Mutations in a minibinder designed against the phosphatase NudJ

Target, NudJ from Aeromonadales (possibly a single domain of it): MFRRKIKMSERFKPFATVALIIEHEGRFLMVEEKNEFGATVFGMPSGHIDAKEGIIEAALREGYEETGCEIELTALTGIYDYVKDYETIFRFCFAAKLKQVPETFKPHDPDGEILAVRFYSKEEIFNQKEAWRTRLVGLCMNDYLNHQAFPLSIIEKVVP

Starting minibinder, 89 residues: MTDDELFIAMLQKQMNEIFEVRQMVRGAGSPPDFVEGHKQLRRMHRRVLYLHERYEKTGDLALVEEGKRVFEEFMRRAEELMARIRAAQ

This is the structural model for those sequences.
């Protein structure tokens, strides 16, 4: 009965996600939220690719939703596999710029999970590793700081 | 199926249901009560994840039984929310 509900024949479905490294004057935009265990953590603005959108569209949408600002993507900084026992996540990380830096960030967050959005120094980020949303925070930041960048044209949207 | 495999299966099912509900809520224009219902599902997923982590450390079978109870309530609430969203369309 119970075990039959669990054993319904569903195919394993990895999730695809986007993340944004937004640097302004040597500081980096971070989103504070609760993790799966209820602890307050931080990471880059990020989220799932939704139905009927592509990678670039998702990055622009997540940027707007999590910052309340329009953004411009400047590079793909990396693609990351995060494999856990119960899920696999593909993360496409981008460098981006705010088109205009607001006095106060007002996320347009339809999921209602964001606690705060603010700029962190590099020291604040790397001195608080226990508060990272995932280890991807450090990995993505290090690759960016080491100047890893690929042109956005590597991502081709194929129209039906 | 071992109890560890059961936890993994429950977590996978929850992740799929939460993603589907998210798409339905956004498709309905993200009404606040649907958004709150989706948020409650995410909290129940976090609870099952916590129970699994503790089970891995302790082997305590009571955590398996609590995980099952939370998962059953999660499924009931997910089905109710999806039905409400469909009815609103």

The site consisted mostly of target loops. It included an acidic patch (Asp50, Glu62, Glu65, Asp111, Glu113), the aromatic residues Phe15 and Tyr86, and an N-terminal helix bearing Phe2 and Ile6. The binder met it with three helices. All structures and outcomes were computed, with effects judged from interface scores rather than by experiment. Each variant was made from and compared with the baseline, the best design up to that point.

V35L+K68H+E72W left predicted affinity about unchanged. Binder Leu35 rested against target Asp111, while His68 and Trp72 left target Phe2 for Arg3, Arg4 and Ile6. Binder Leu6 and Met10 also lost contact with target Phe2, so gains and losses may have balanced. The starting design remained the baseline.

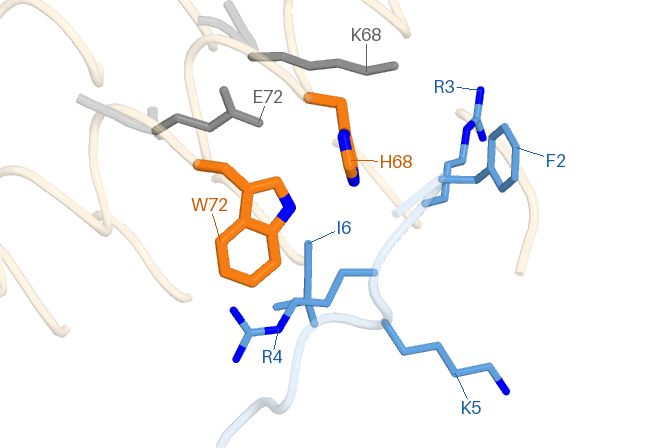
K68H+E72W near target Phe2, Arg3, Arg4 and Ile6, with old side chains gray, new ones orange and target residues blue. In every panel, a dashed line is a polar contact in that particular model; some don't hold up in repeat predictions, and the text doesn't count them.

R22E was inferior by the score. Binder Arg22 had formed salt bridges with target Asp50, Glu62 and Asp111, despite lying near target Arg61. The variant could not be placed reliably on the target, probably because the new carboxylate was repelled by these acids.

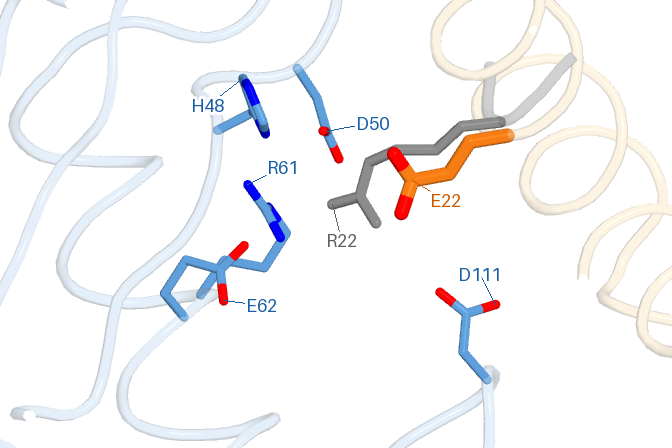
R22E beside target Asp50, Arg61, Glu62 and Asp111.

M10S+R22L was expected to be a weaker binder, and no dependable complex was modelled. Serine shortened a side chain that had lain against target Phe2 and Ile6, and leucine could not supply the salt bridges of binder Arg22. Either loss could have been responsible.

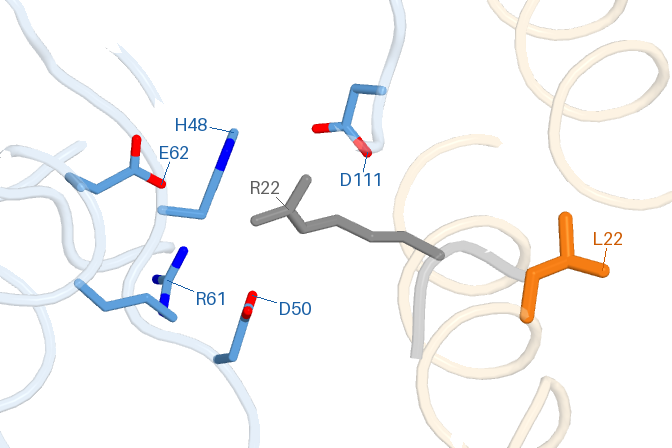
R22L overlaid on the baseline pose, near target Asp50, Glu62 and Asp111.

R26D+R42D was computed to be unfavorable. Binder Arg26 had paired with target Asp50, Glu65 and Asp111, and binder Arg42 with target Glu113. The aspartates presumably turned attraction into repulsion, although the variant's binding mode was too uncertain to show this.

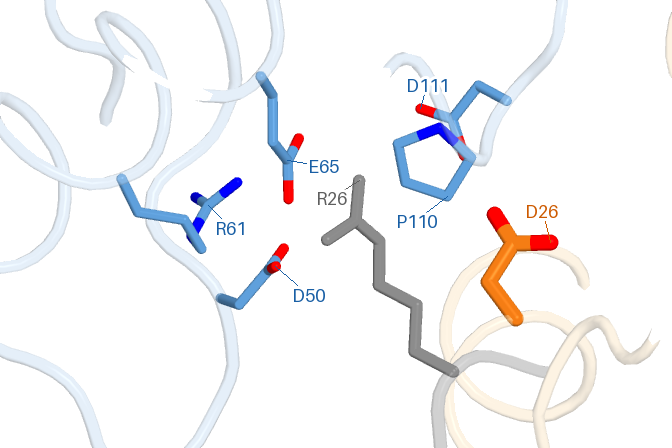
R26D overlaid on the baseline pose, near target Asp50, Glu65 and Asp111.

Predicted affinity was lower for R22Y+E53W, which had no well-defined position on the target. Binder Glu53 had touched target Phe37, and the effect of tryptophan there could not be separated. Tyrosine's lack of the positive charge that binder Arg22 offered the acidic patch was a plausible cause.

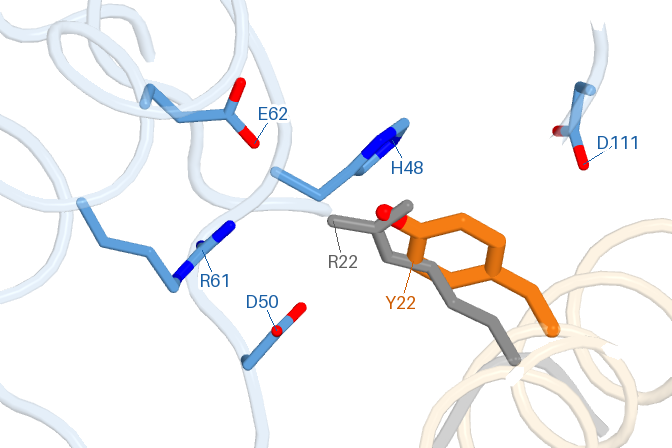
R22Y with target His48, Asp50, Glu62 and Asp111.

V35R+R42K was about level with the baseline by the score and was not kept. Binder Arg35 hydrogen-bonded to the backbone of target Pro110, which valine had only grazed. Binder Lys42 preserved the salt bridge to target Glu113 but lost arginine's hydrogen bond to the target Asp111 backbone, possibly offsetting that gain.

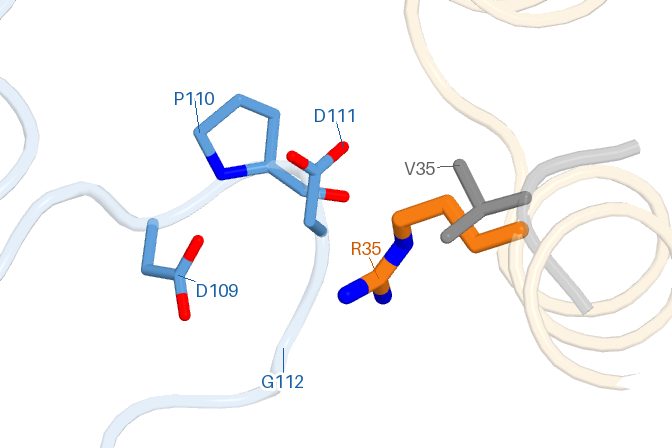
V35R next to target Pro110 and Asp111.

Q23R+S30I+V35Y was inferior by the score and gave no trustworthy model of the complex. Binder Gln23 had hydrogen-bonded to target Asp50 and the Ala51 backbone, while binder Ser30 and Val35 had scarcely reached target Pro110. Larger side chains may have broken those bonds or crowded the loop, despite adding positive charge near the acids.

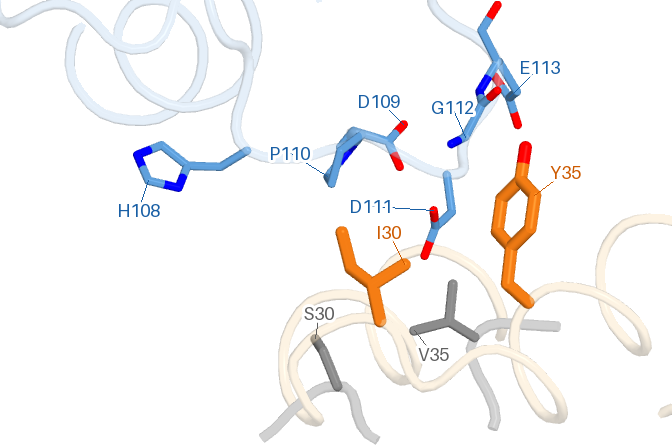
S30I+V35Y alongside target residues His108 to Glu113.

M15Y+R26G lowered predicted affinity, leaving the binder's placement uncertain. Binder Met15 had contacted target Phe15 and Tyr86, where a rigid ring may have fitted poorly. Glycine removed the salt-bridging side chain of binder Arg26 and may also have loosened the first helix.

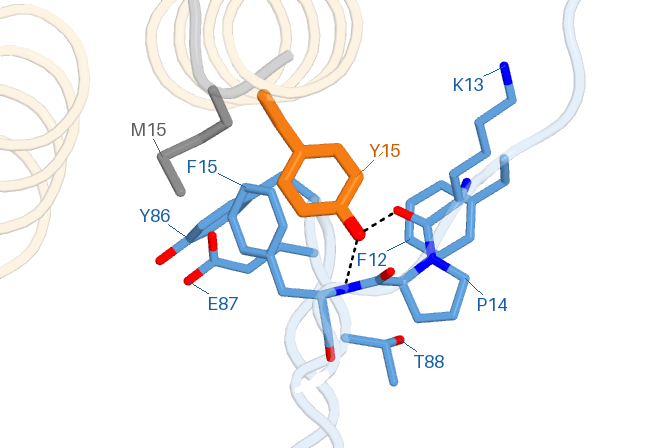
M15Y near target Phe15 and Tyr86.

Q12R+G27A was computed to be roughly neutral, so the starting design was retained. Binder Arg12 kept glutamine's contact with target Tyr86, reached Phe12 and hydrogen-bonded to the Asp85 backbone. Binder position 27 made no consistent contact either way. Why the added contacts brought no benefit was unclear.

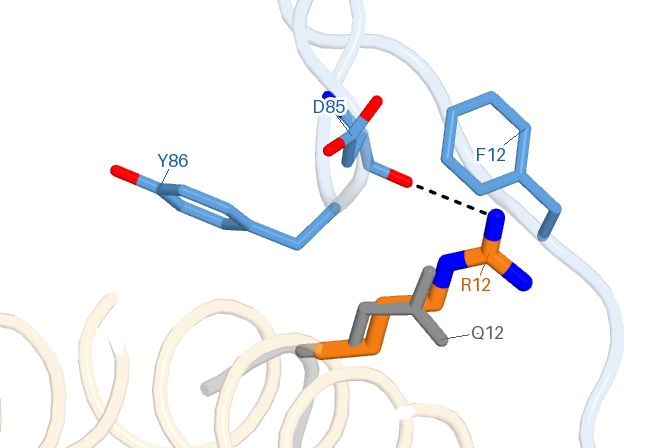
Q12R with target Phe12, Asp85 and Tyr86.

N16Y was superior by the score and became the baseline. Binder Asn16 had only brushed target Glu10 and Phe15, whereas tyrosine lay against target Lys13 and Phe15 and hydrogen-bonded to the Lys13 backbone. The larger side chain apparently spanned a gap, offering both a nonpolar face and a polar tip.

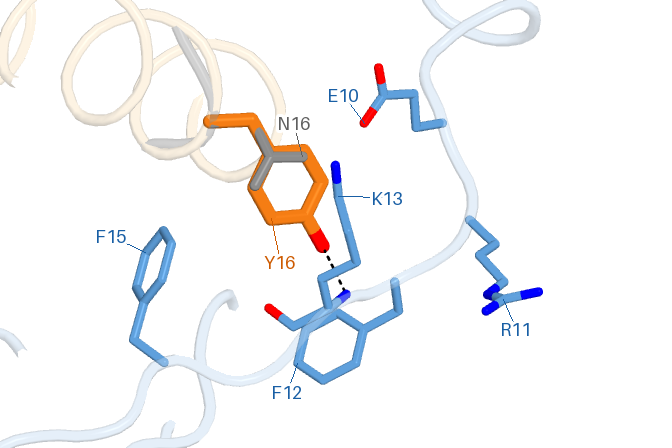
N16Y beside target Lys13 and Phe15.

K39H+E56R raised predicted affinity and was carried forward. Binder His39 kept lysine's contact with target Gly112 and added a hydrogen bond to the Asp111 backbone. Binder Arg56 formed a salt bridge with target Asp85, where glutamate had made no lasting contact. Elsewhere, binder Ser30 engaged target Pro110, and binder Arg22 lost its bridge to target Glu62. Either mutation could have supplied the gain.

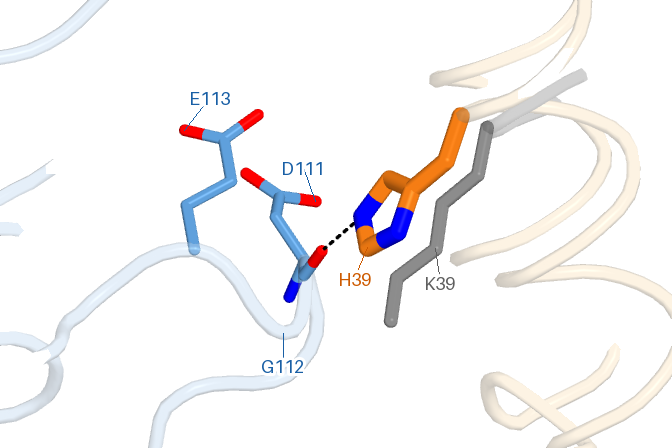
K39H with target Asp111, Gly112 and Glu113.

R42K+R46Y was computed to be favorable and became the baseline. Binder Lys42 maintained the salt bridge to target Glu113. Binder Tyr46 stayed against target Glu36, but gave up arginine's hydrogen bond to that backbone and its contact with target Phe37. The contacts did not explain the improvement.

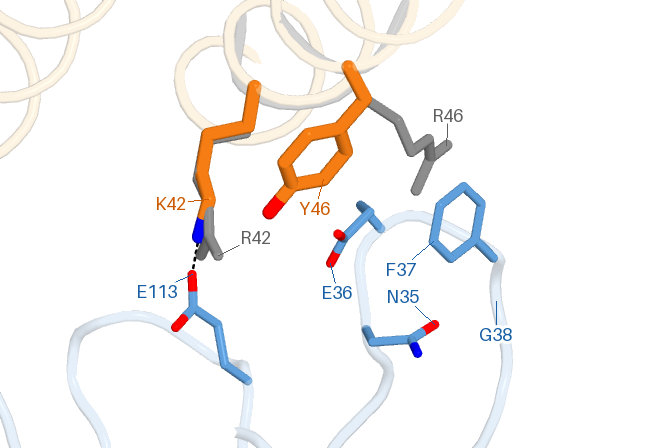
R42K+R46Y near target Glu36, Phe37 and Glu113.

I8L+M15G+H38W was expected to be a stronger binder, and all three mutations were kept. Binder Trp38 lay against target Asp111 and Glu113, where histidine had made only marginal contact with the latter. Binder Leu8 met target Asp85 and Tyr86 as isoleucine had, while binder Gly15 surrendered most of methionine's packing. Binder Gln12 switched from resting on target Tyr86 to hydrogen-bonding with its backbone. The broad indole ring or the room left by glycine may have helped, but neither was tested alone.

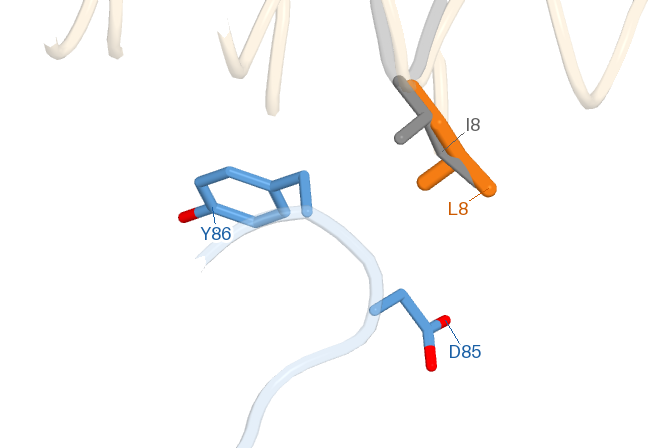
I8L beside target Asp85 and Tyr86.

F19M+R22K was inferior by the score. Binder Met19 retained phenylalanine's contacts with target Phe15 and His48, but binder Lys22 paired only with target Asp111, losing Asp50. Arginine's wide guanidinium group probably spanned the acids better, although removal of the aromatic ring may also have mattered.

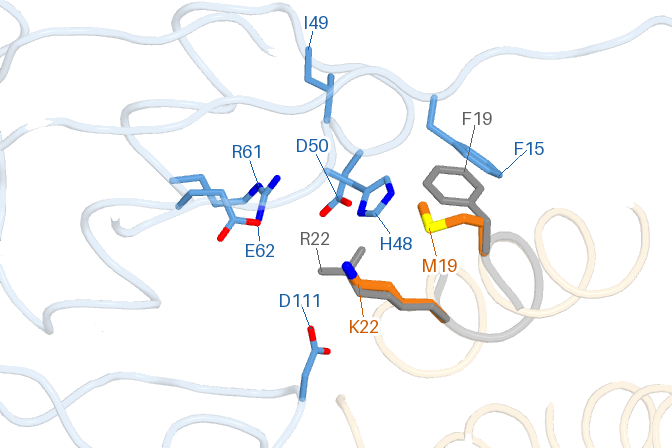
F19M+R22K with target Phe15, His48, Asp50 and Asp111.

For Y16D+H39K, predicted affinity was lower. Binder Asp16 hardly reached target Lys13 and Phe15, forfeiting tyrosine's packing and hydrogen bond, and binder Gln12 lost its bond to target Tyr86. Binder Lys39 still bonded to the target Asp111 backbone and added Gly112, which suggested that position 16 was the likelier cause.

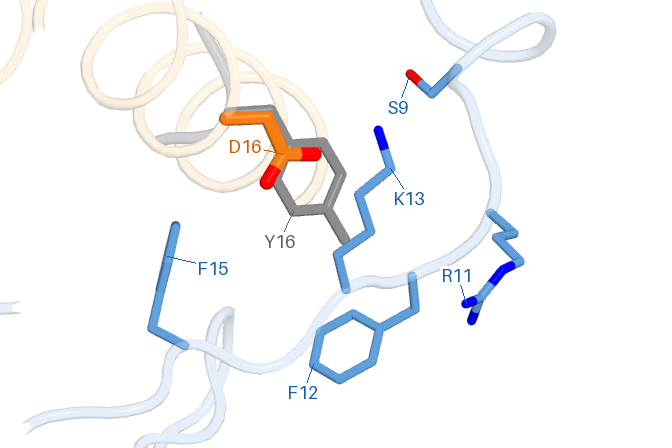
Y16D near target Lys13 and Phe15.

R26E+H39V was expected to be a far weaker binder, and no credible bound arrangement emerged. Glutamate put a negative charge where binder Arg26 had bridged target Asp50, Glu65 and Asp111. Valine's side chain could not replace histidine's hydrogen bond to the target Asp111 backbone, so both mutations probably undermined the same region.

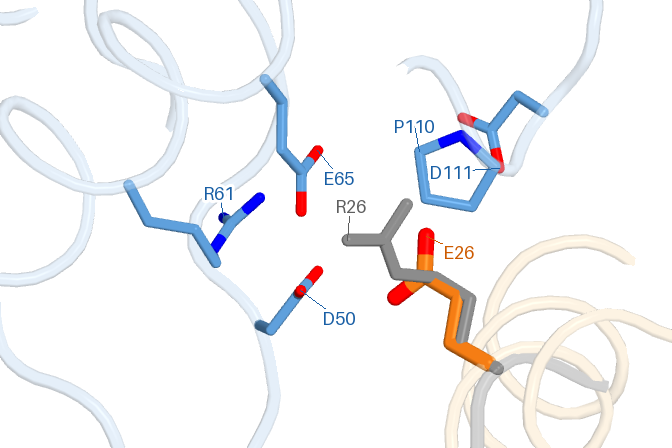
R26E overlaid on the baseline pose, beside target Asp50, Glu65 and Asp111.

L8V+F71L made little difference by the score and was not adopted. Binder Val8 still contacted target Asp85 and Tyr86, and binder Leu71 kept target Phe2 while losing Ile6. Smaller nonpolar side chains appeared to be tolerated at these positions.

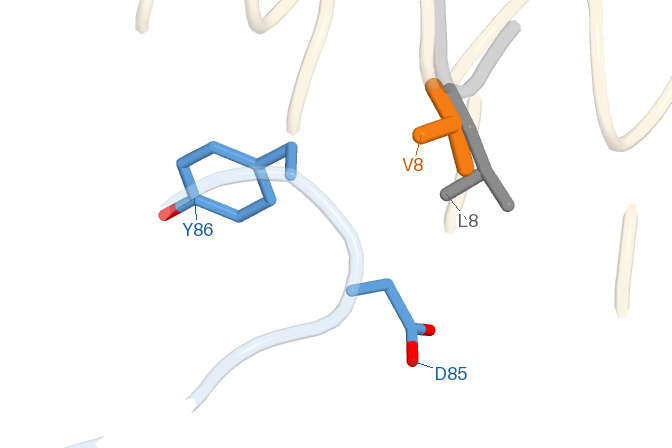
L8V with target Asp85 and Tyr86.

The best design overall was I8L+M15G+N16Y+H38W+K39H+R42K+R46Y+E56R, which had a confidently modelled interface and far higher predicted affinity than the start.

Its sequence was: MTDDELFLAMLQKQGYEIFEVRQMVRGAGSPPDFVEGWHQLKRMHYRVLYLHERYRKTGDLALVEEGKRVFEEFMRRAEELMARIRAAQ

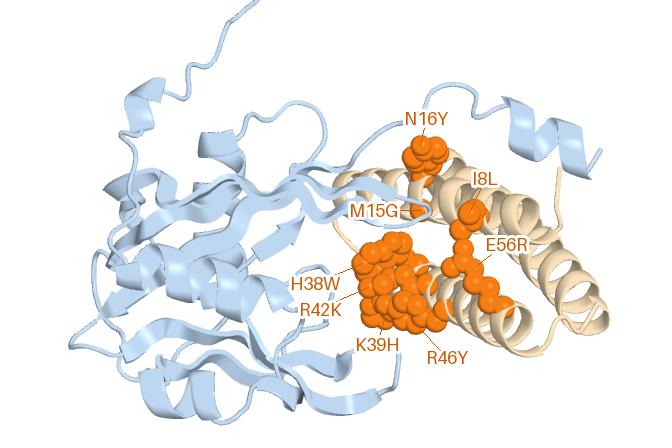
The whole final complex, with the target pale blue, the binder pale orange and side chains that differ from the start as orange spheres.

Taken together, the predictions favored arginines at binder positions 22 and 26, facing the target's acidic patch around Asp50 and Asp111, with Gln23 hydrogen-bonding alongside them. Every variant that replaced either arginine was inferior by the score, although only R22E did so in isolation. The clearest gain came from tyrosine at binder position 16, against target Lys13 and Phe15, next to the contact of binder Phe19 with target Phe15 and His48.

Support for other positions came from combined mutations. The favored design presented a large aromatic at 38, a hydrogen-bonding histidine at 39 and a positive charge at 42 to the target loop from Asp111 to Glu113. It also placed tyrosine at 46 against target Glu36 and arginine at 56 opposite target Asp85. Binder positions 8 and 71 accepted nonpolar side chains of differing size, and position 15 tolerated glycine. The predictions argued against acidic or uncharged residues at 22 and 26, a short acidic residue at 16, and enlarging positions 23, 30 and 35 together.